# Designing a minibinder for Cmr5

The target is CRISPR system Cmr subunit Cmr5 from Archaeoglobus fulgidus.

Target sequence: MDIREIEQERASFAFKVVSDIKDKYSQNKKVQGKYSSYAEKAPTIILNNGLGATLAFFLSKLEKPIDDVDYKSINPESFGNAENIAYAFLYKHLSTWLAEGNGKDSAFSGLTNGEDPLKYIMEKTAIDVAISTEEALSILNWIKKFAKAMLEEEL

Starting binder: MSEFLKSLEKAAEDGNVKFKNTKEIISAFFAVLDTSDSPAEAKRRLRRFFKDSEEHRILTKVVQ

The predicted pose of the binder on its target:
């Protein structure tokens, strides 16, 4: 596995998902600003509390039960306020990356074989959780860079 | 990556740089980063390939 190819896959994914936010919410600075703020803070929350606690925290903002979570079923656009929309997109983006990456024909096809990452890390060894955590931090580094570059700040 | 850069440089000379998708944009970005001696050089070369596009503005902000 080429470390440089994976970094390009991360940047490509991050560019795409942040571009999607910008396209869908070009006239909504609050959604854009909340997503950017949450992506900026997420790495610190992960480092302080762990990946699992962070994913569970995001789900609590969506009133989603942890034992029935499926990132594929989350529809961020269906939520009624900017905070829930932003948390839903961030959870879905992070979970999609960890579960699927850029798909089966890419240099990174995920870590969990399509299983929801919160369920995955609850079932796996400390080594698997550490690998998932490092990958989460790596993708968030790109997501926050592109969010800062592309999205409007509410404040 | 050398052959990709040569192709980009020829397209830029002809004034006809086009990117099909995000992956090509990012590949060009990384090729510039990998072959530039400084952030300042990288930013100058990004302008050559992306001109005054939105992608140029975005990628320049990401260069550090």
């Amino acid at each position: 596995m080429d470390i440089r190819e994976i970094e390009q896959e991360r940047a490509s994914f991050a560019f795409k998902v942040v571009s999607d936010i910008k396209d869908k919410y070009s006239q909504n600075k609050k959604v854009q600003g909340k997503y950017s703020s949450y992506a900026e803070k997420a790495p610190t929350i992960i480092l302080n509390n762990g990946l699992g606690a962070t994913l569970a925290f995001f789900l609590s903002k969506l009133e989603k039960p942890i034992d029935d979570v499926d990132y594929k079923s989350i529809n961020p656009e269906s939520f009624g306020n900017a905070e829930n929309i932003a948390y839903a997109f961030l959870y879905k983006h992070l979970s999609t990356w960890l579960a699927e990456g850029n798909g089966k024909d890419s240099a990174f096809s995920g870590l969990t074989n399509g299983e929801d990452p919160l369920k995955y890390i609850m079932e796996k060894t400390a080594i698997d959780v550490a690998i998932s955590t490092e990958e989460a931090l790596s993708i968030l580094n790109w997501i926050k860079k592109f969010a800062k570059a592309m999205l409007e700040e509410e404040l | 990556m050398s052959e990709f850069l040569k192709s980009l440089e020829k397209a830029a000379e002809d004034g006809n740089v086009k990117f099909k998708n995000t992956k090509e944009i990012i590949s060009a970005f990384f090729a510039v980063l990998d072959t530039s001696d400084s952030p300042a050089e990288a930013k100058r070369r990004l302008r050559r390939f992306f001109k005054d596009s939105e992608e140029h503005r975005i990628l320049t902000k990401v260069v550090q």

All structures and binding outcomes here are computed predictions, not measurements.

## 1. I26T/F30D/K61Y

On binder helix 2, I26 rests against target Q8, A11, S12 and F15, and F30 against target R4, E7, Q8, A11 and W142. On helix 4, K61 touches target A149.

The result is a large predicted loss, so the starting binder remains the working design. The mutant cannot be placed reliably. Making two hydrophobic contact residues polar probably hurts, though no replacement is tested alone.

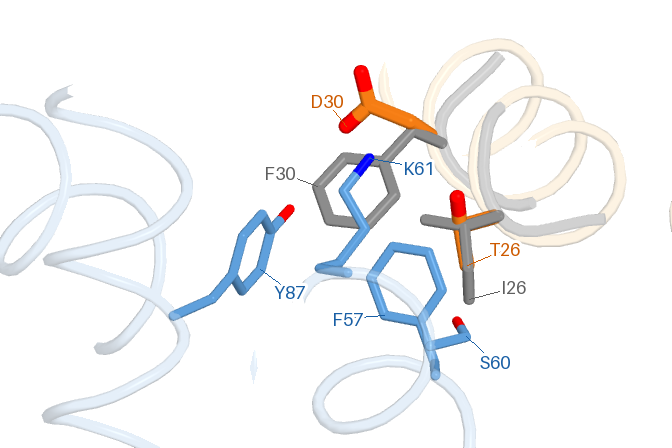
I26T and F30D, with the old binder overlaid on the new pose, old side chains gray, new ones orange, and target F57, S60, K61 and Y87 blue. These views use one predicted model apiece and draw its polar contacts as dashes; the text follows the consensus of the predictions, so the two can differ.

## 2. V17A/T22A/K23P/E24G

Binder T22 lies against target S12, F15 and K16, while K23 forms a salt bridge with target E9. Binder V17 and E24 make no lasting contact.

This mutant underperforms badly in silico and is dropped. Its position on the target is uncertain, perhaps because proline and glycine side by side destabilize helix 2.

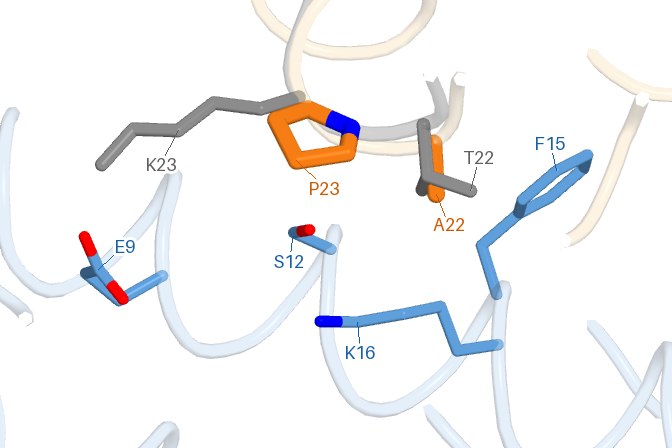
T22A and K23P beside target E9, S12, F15 and K16.

## 3. M1S/K23E/D34E

Two salt bridges are involved: binder K23 to target E9, and binder D34 to target R4. M1, at the binder's tip, has no regular partner.

A predicted gain makes this the working design. E23 now pairs with target K16, while E34 only grazes target R4 and binder F30 loses that contact. The new salt bridge may suit the site better, but the three replacements share the credit.

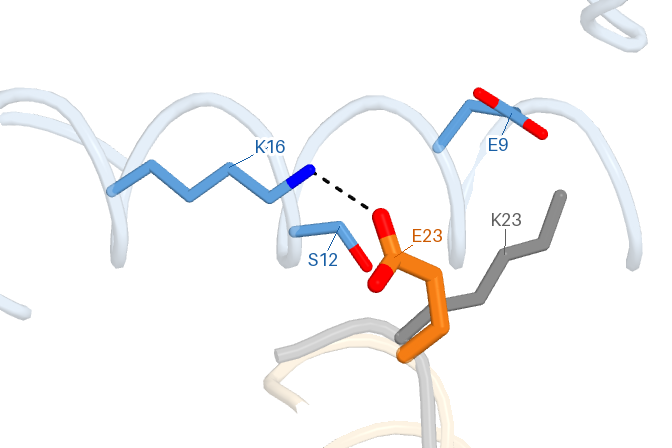
K23E with target E9, S12 and K16.

## 4. T22K/K61V/V62D

Binder T22 touches target S12, F15 and K16. On helix 4, K61 meets target A149, and V62 meets target K145 and F146.

The predicted loss is large, and nothing is kept. No dependable arrangement emerges. Lysine may be repelled by target K16, and aspartate is probably a poor partner for the ring of target F146.

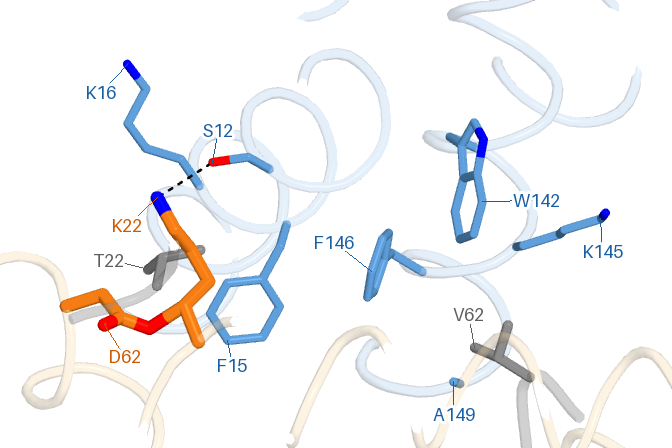
T22K and V62D with target S12, F15, K16, W142, K145, F146 and A149.

## 5. L5I/T22P/S27A

Binder T22 changes again, along with S27, which hydrogen-bonds to target Q8, and L5, outside the interface on helix 1.

The mutant underperforms in silico and is set aside. P22 retains only target F15, A27 just brushes target Q8, and binder I26 loses Q8, although binder V62 picks up target W142. Thinner packing along helix 2 is a plausible cause.

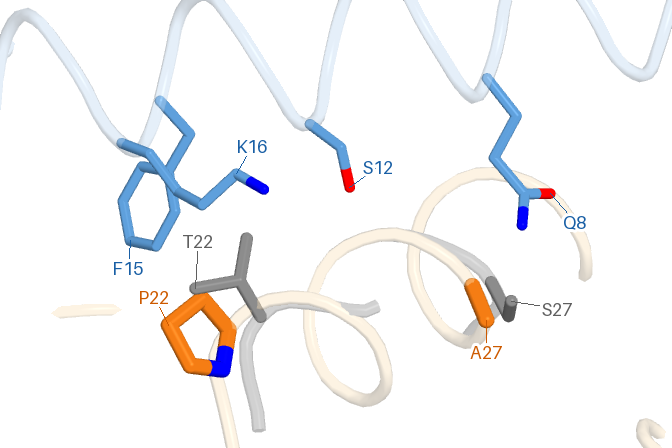
T22P and S27A near target Q8, S12, F15 and K16.

## 6. D14K/T22P/S27A

The same helix 2 replacements now accompany one at binder D14, which has no steady target partner.

It is another predicted loss, leaving the working design unchanged. P22 touches target F15 and K16 but not S12. Binder I25 gains target F15, while I26 again loses target Q8. Suspicion falls on the shared pair, T22P/S27A.

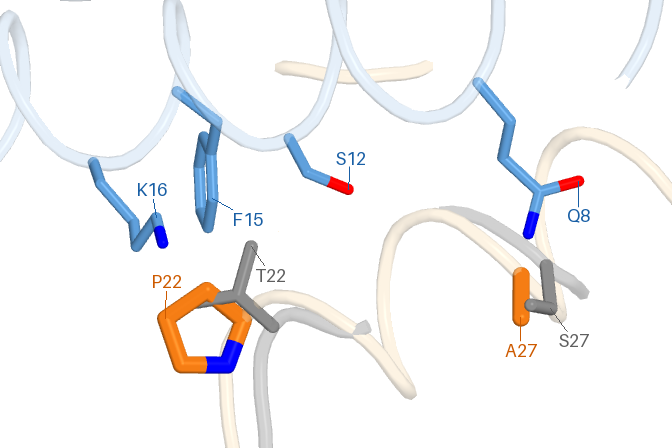
T22P and S27A with target Q8, S12, F15 and K16.

## 7. V17L/S27A/P39K/T60S

Of these binder residues, only S27 engages the target, through its hydrogen bond to Q8. V17 sits in a loop, P39 on helix 3 and T60 on helix 4.

This combination outperforms the working design in silico and replaces it. A27 hardly reaches target Q8, so the hydrogen bond looks dispensable, making T22P the likelier problem in mutants 5 and 6. The other new residues stay off the target, and contacts do not explain the gain.

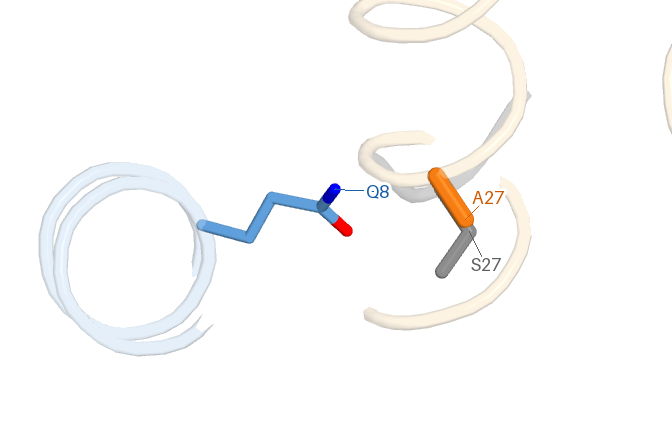
S27A beside target Q8.

## 8. E13D/D14K/K51G

Binder E13 and D14 lie on helix 1 and K51 in a loop, none regularly touching the target.

A slight predicted gain carries all three replacements forward. They add no contacts, leaving the cause unclear.

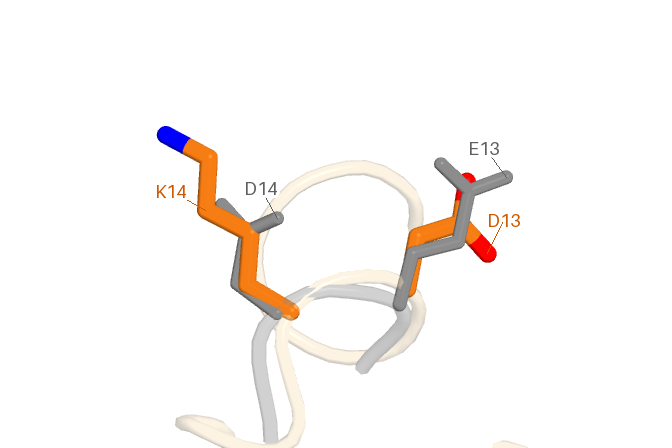
E13D and D14K, with no target residue close enough to draw.

## 9. F4Y/K10E/F49V

These binder positions also lie outside the interface: F4 and K10 on helix 1, F49 on helix 3.

The mutant outperforms in silico and becomes the working design. None of the new side chains engages the target, so the effect may be indirect, perhaps through how the binder's helices fit together.

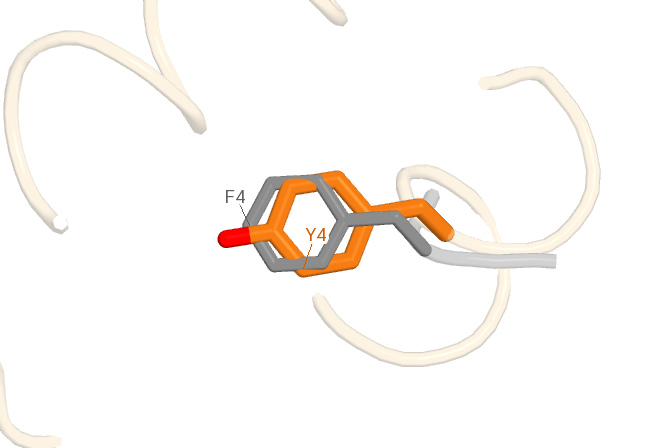
F4Y, with no target residue near enough to show.

## 10. T22A/S38D/G51K

Binder T22 still sits against target S12, F15 and K16, while loop residues S38 and G51 have no target partners.

The prediction is essentially unchanged, and the working design stays. A22 keeps target F15 and K16, and that phenylalanine gains binder I25 while losing binder I58. Alanine seems tolerable in this combination.

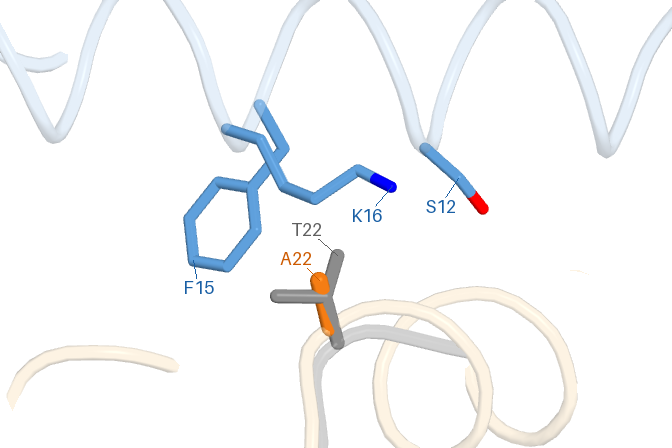
T22A with target S12, F15 and K16.

## 11. E23Q/I26L/K61W

Binder E23 pairs with target K16, I26 now lies against target Q8, A11 and S12, and K61 touches target A149.

A large predicted loss rules this mutant out. It has no trustworthy placement. Glutamine gives up the charge pairing, leucine may fit poorly where isoleucine sat, and tryptophan may be too bulky, but their effects cannot be separated.

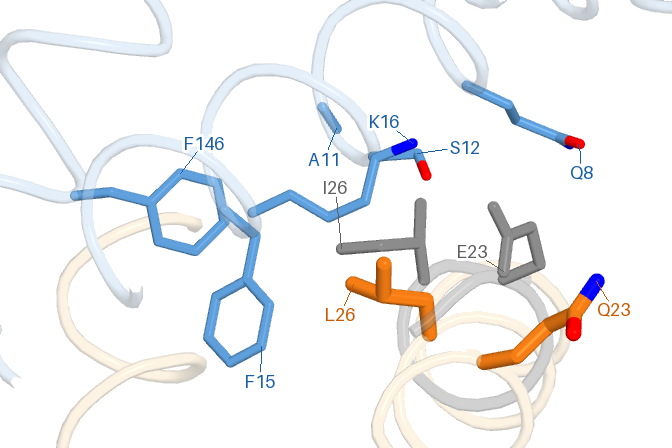
I26L and E23Q among target Q8, A11, S12, F15, K16 and F146.

## 12. N16D/T22A/H56M

Binder T22, against target S12, F15 and K16, again becomes alanine. Loop residue N16 and helix 4 residue H56 make no lasting target contact.

This time there is a predicted loss, and the mutant is discarded. As in mutant 10, A22 keeps target F15 and K16, and binder I25 gains F15. The difference may therefore lie with D16 or M56, though neither engages the target.

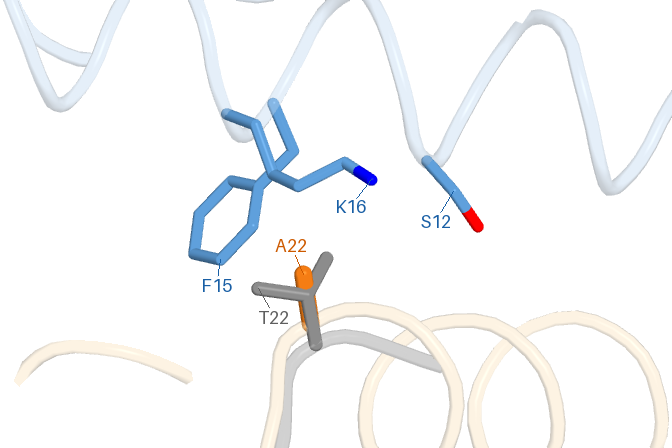
T22A beside target S12, F15 and K16.

## 13. T22F/F30L/L59I

Each of these binder residues meets an aromatic ring: T22 touches target F15, F30 touches target W142 (plus E7, Q8 and A11), and L59 touches target F146.

In silico, the mutant underperforms by a wide margin and is not kept. With no reliable complex to inspect, crowding at position 22 and the missing ring at 30 are only possible explanations.

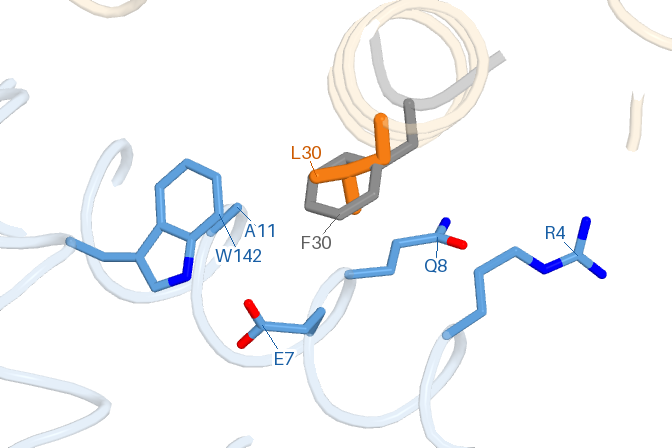
F30L with target R4, E7, Q8, A11 and W142.

## 14. E23Q/A27D/E34D

Binder E23 holds the salt bridge to target K16, while A27 and E34 skim target Q8 and R4, respectively.

The outcome is a predicted loss, so the working design stands. Q23 hydrogen-bonds to target S12, D27 scarcely meets target Q8, and D34 restores the salt bridge to target R4. Binder T22 loses target K16, and target F15 trades binder I58 for I25 and I26. Together with mutant 3, this suggests that pairing with target K16 matters more than pairing with R4.

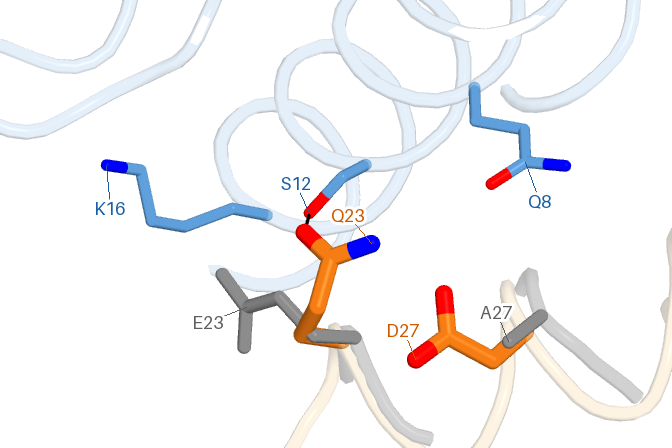
E23Q and A27D near target Q8, S12 and K16.

## What Cmr5 wants from a binder

The best design is mutant 9, which also carries the replacements from mutants 3, 7 and 8. It shows a large predicted gain over the start, with a confidently modelled interface.

Final binder: SSEYLKSLEEAADKGNLKFKNTEEIIAAFFAVLETSDSKAEAKRRLRRVFGDSEEHRILSKVVQ

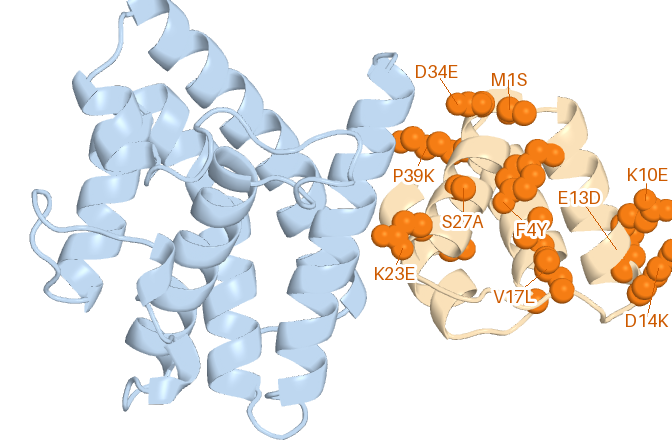
The final complex, with the target pale blue, the binder pale orange and side chains that differ from the start as orange spheres.

The predictions favor a mostly hydrophobic face built from two binder helices. On helix 2, branched I26 covers target Q8, A11 and S12, while aromatic F29 and F30 meet target W142. On helix 4, aliphatic I58, L59 and V62 gather around target F146, and K61 rests on target A149.

They also favor a small residue such as threonine at binder position 22, and glutamate at 23 to pair with target K16. The hydrogen bond to target Q8 and salt bridge to target R4 appear optional, and replacements outside the interface can help.

Judging from combined replacements, the things to avoid are proline at binder positions 22 or 23, bulk at 22, a neutral residue at 23, and polar residues at 26, 30 or 62. Even conservative swaps at 26, 30 and 59 appear only in mutants with large predicted losses, as does every replacement tried at 61.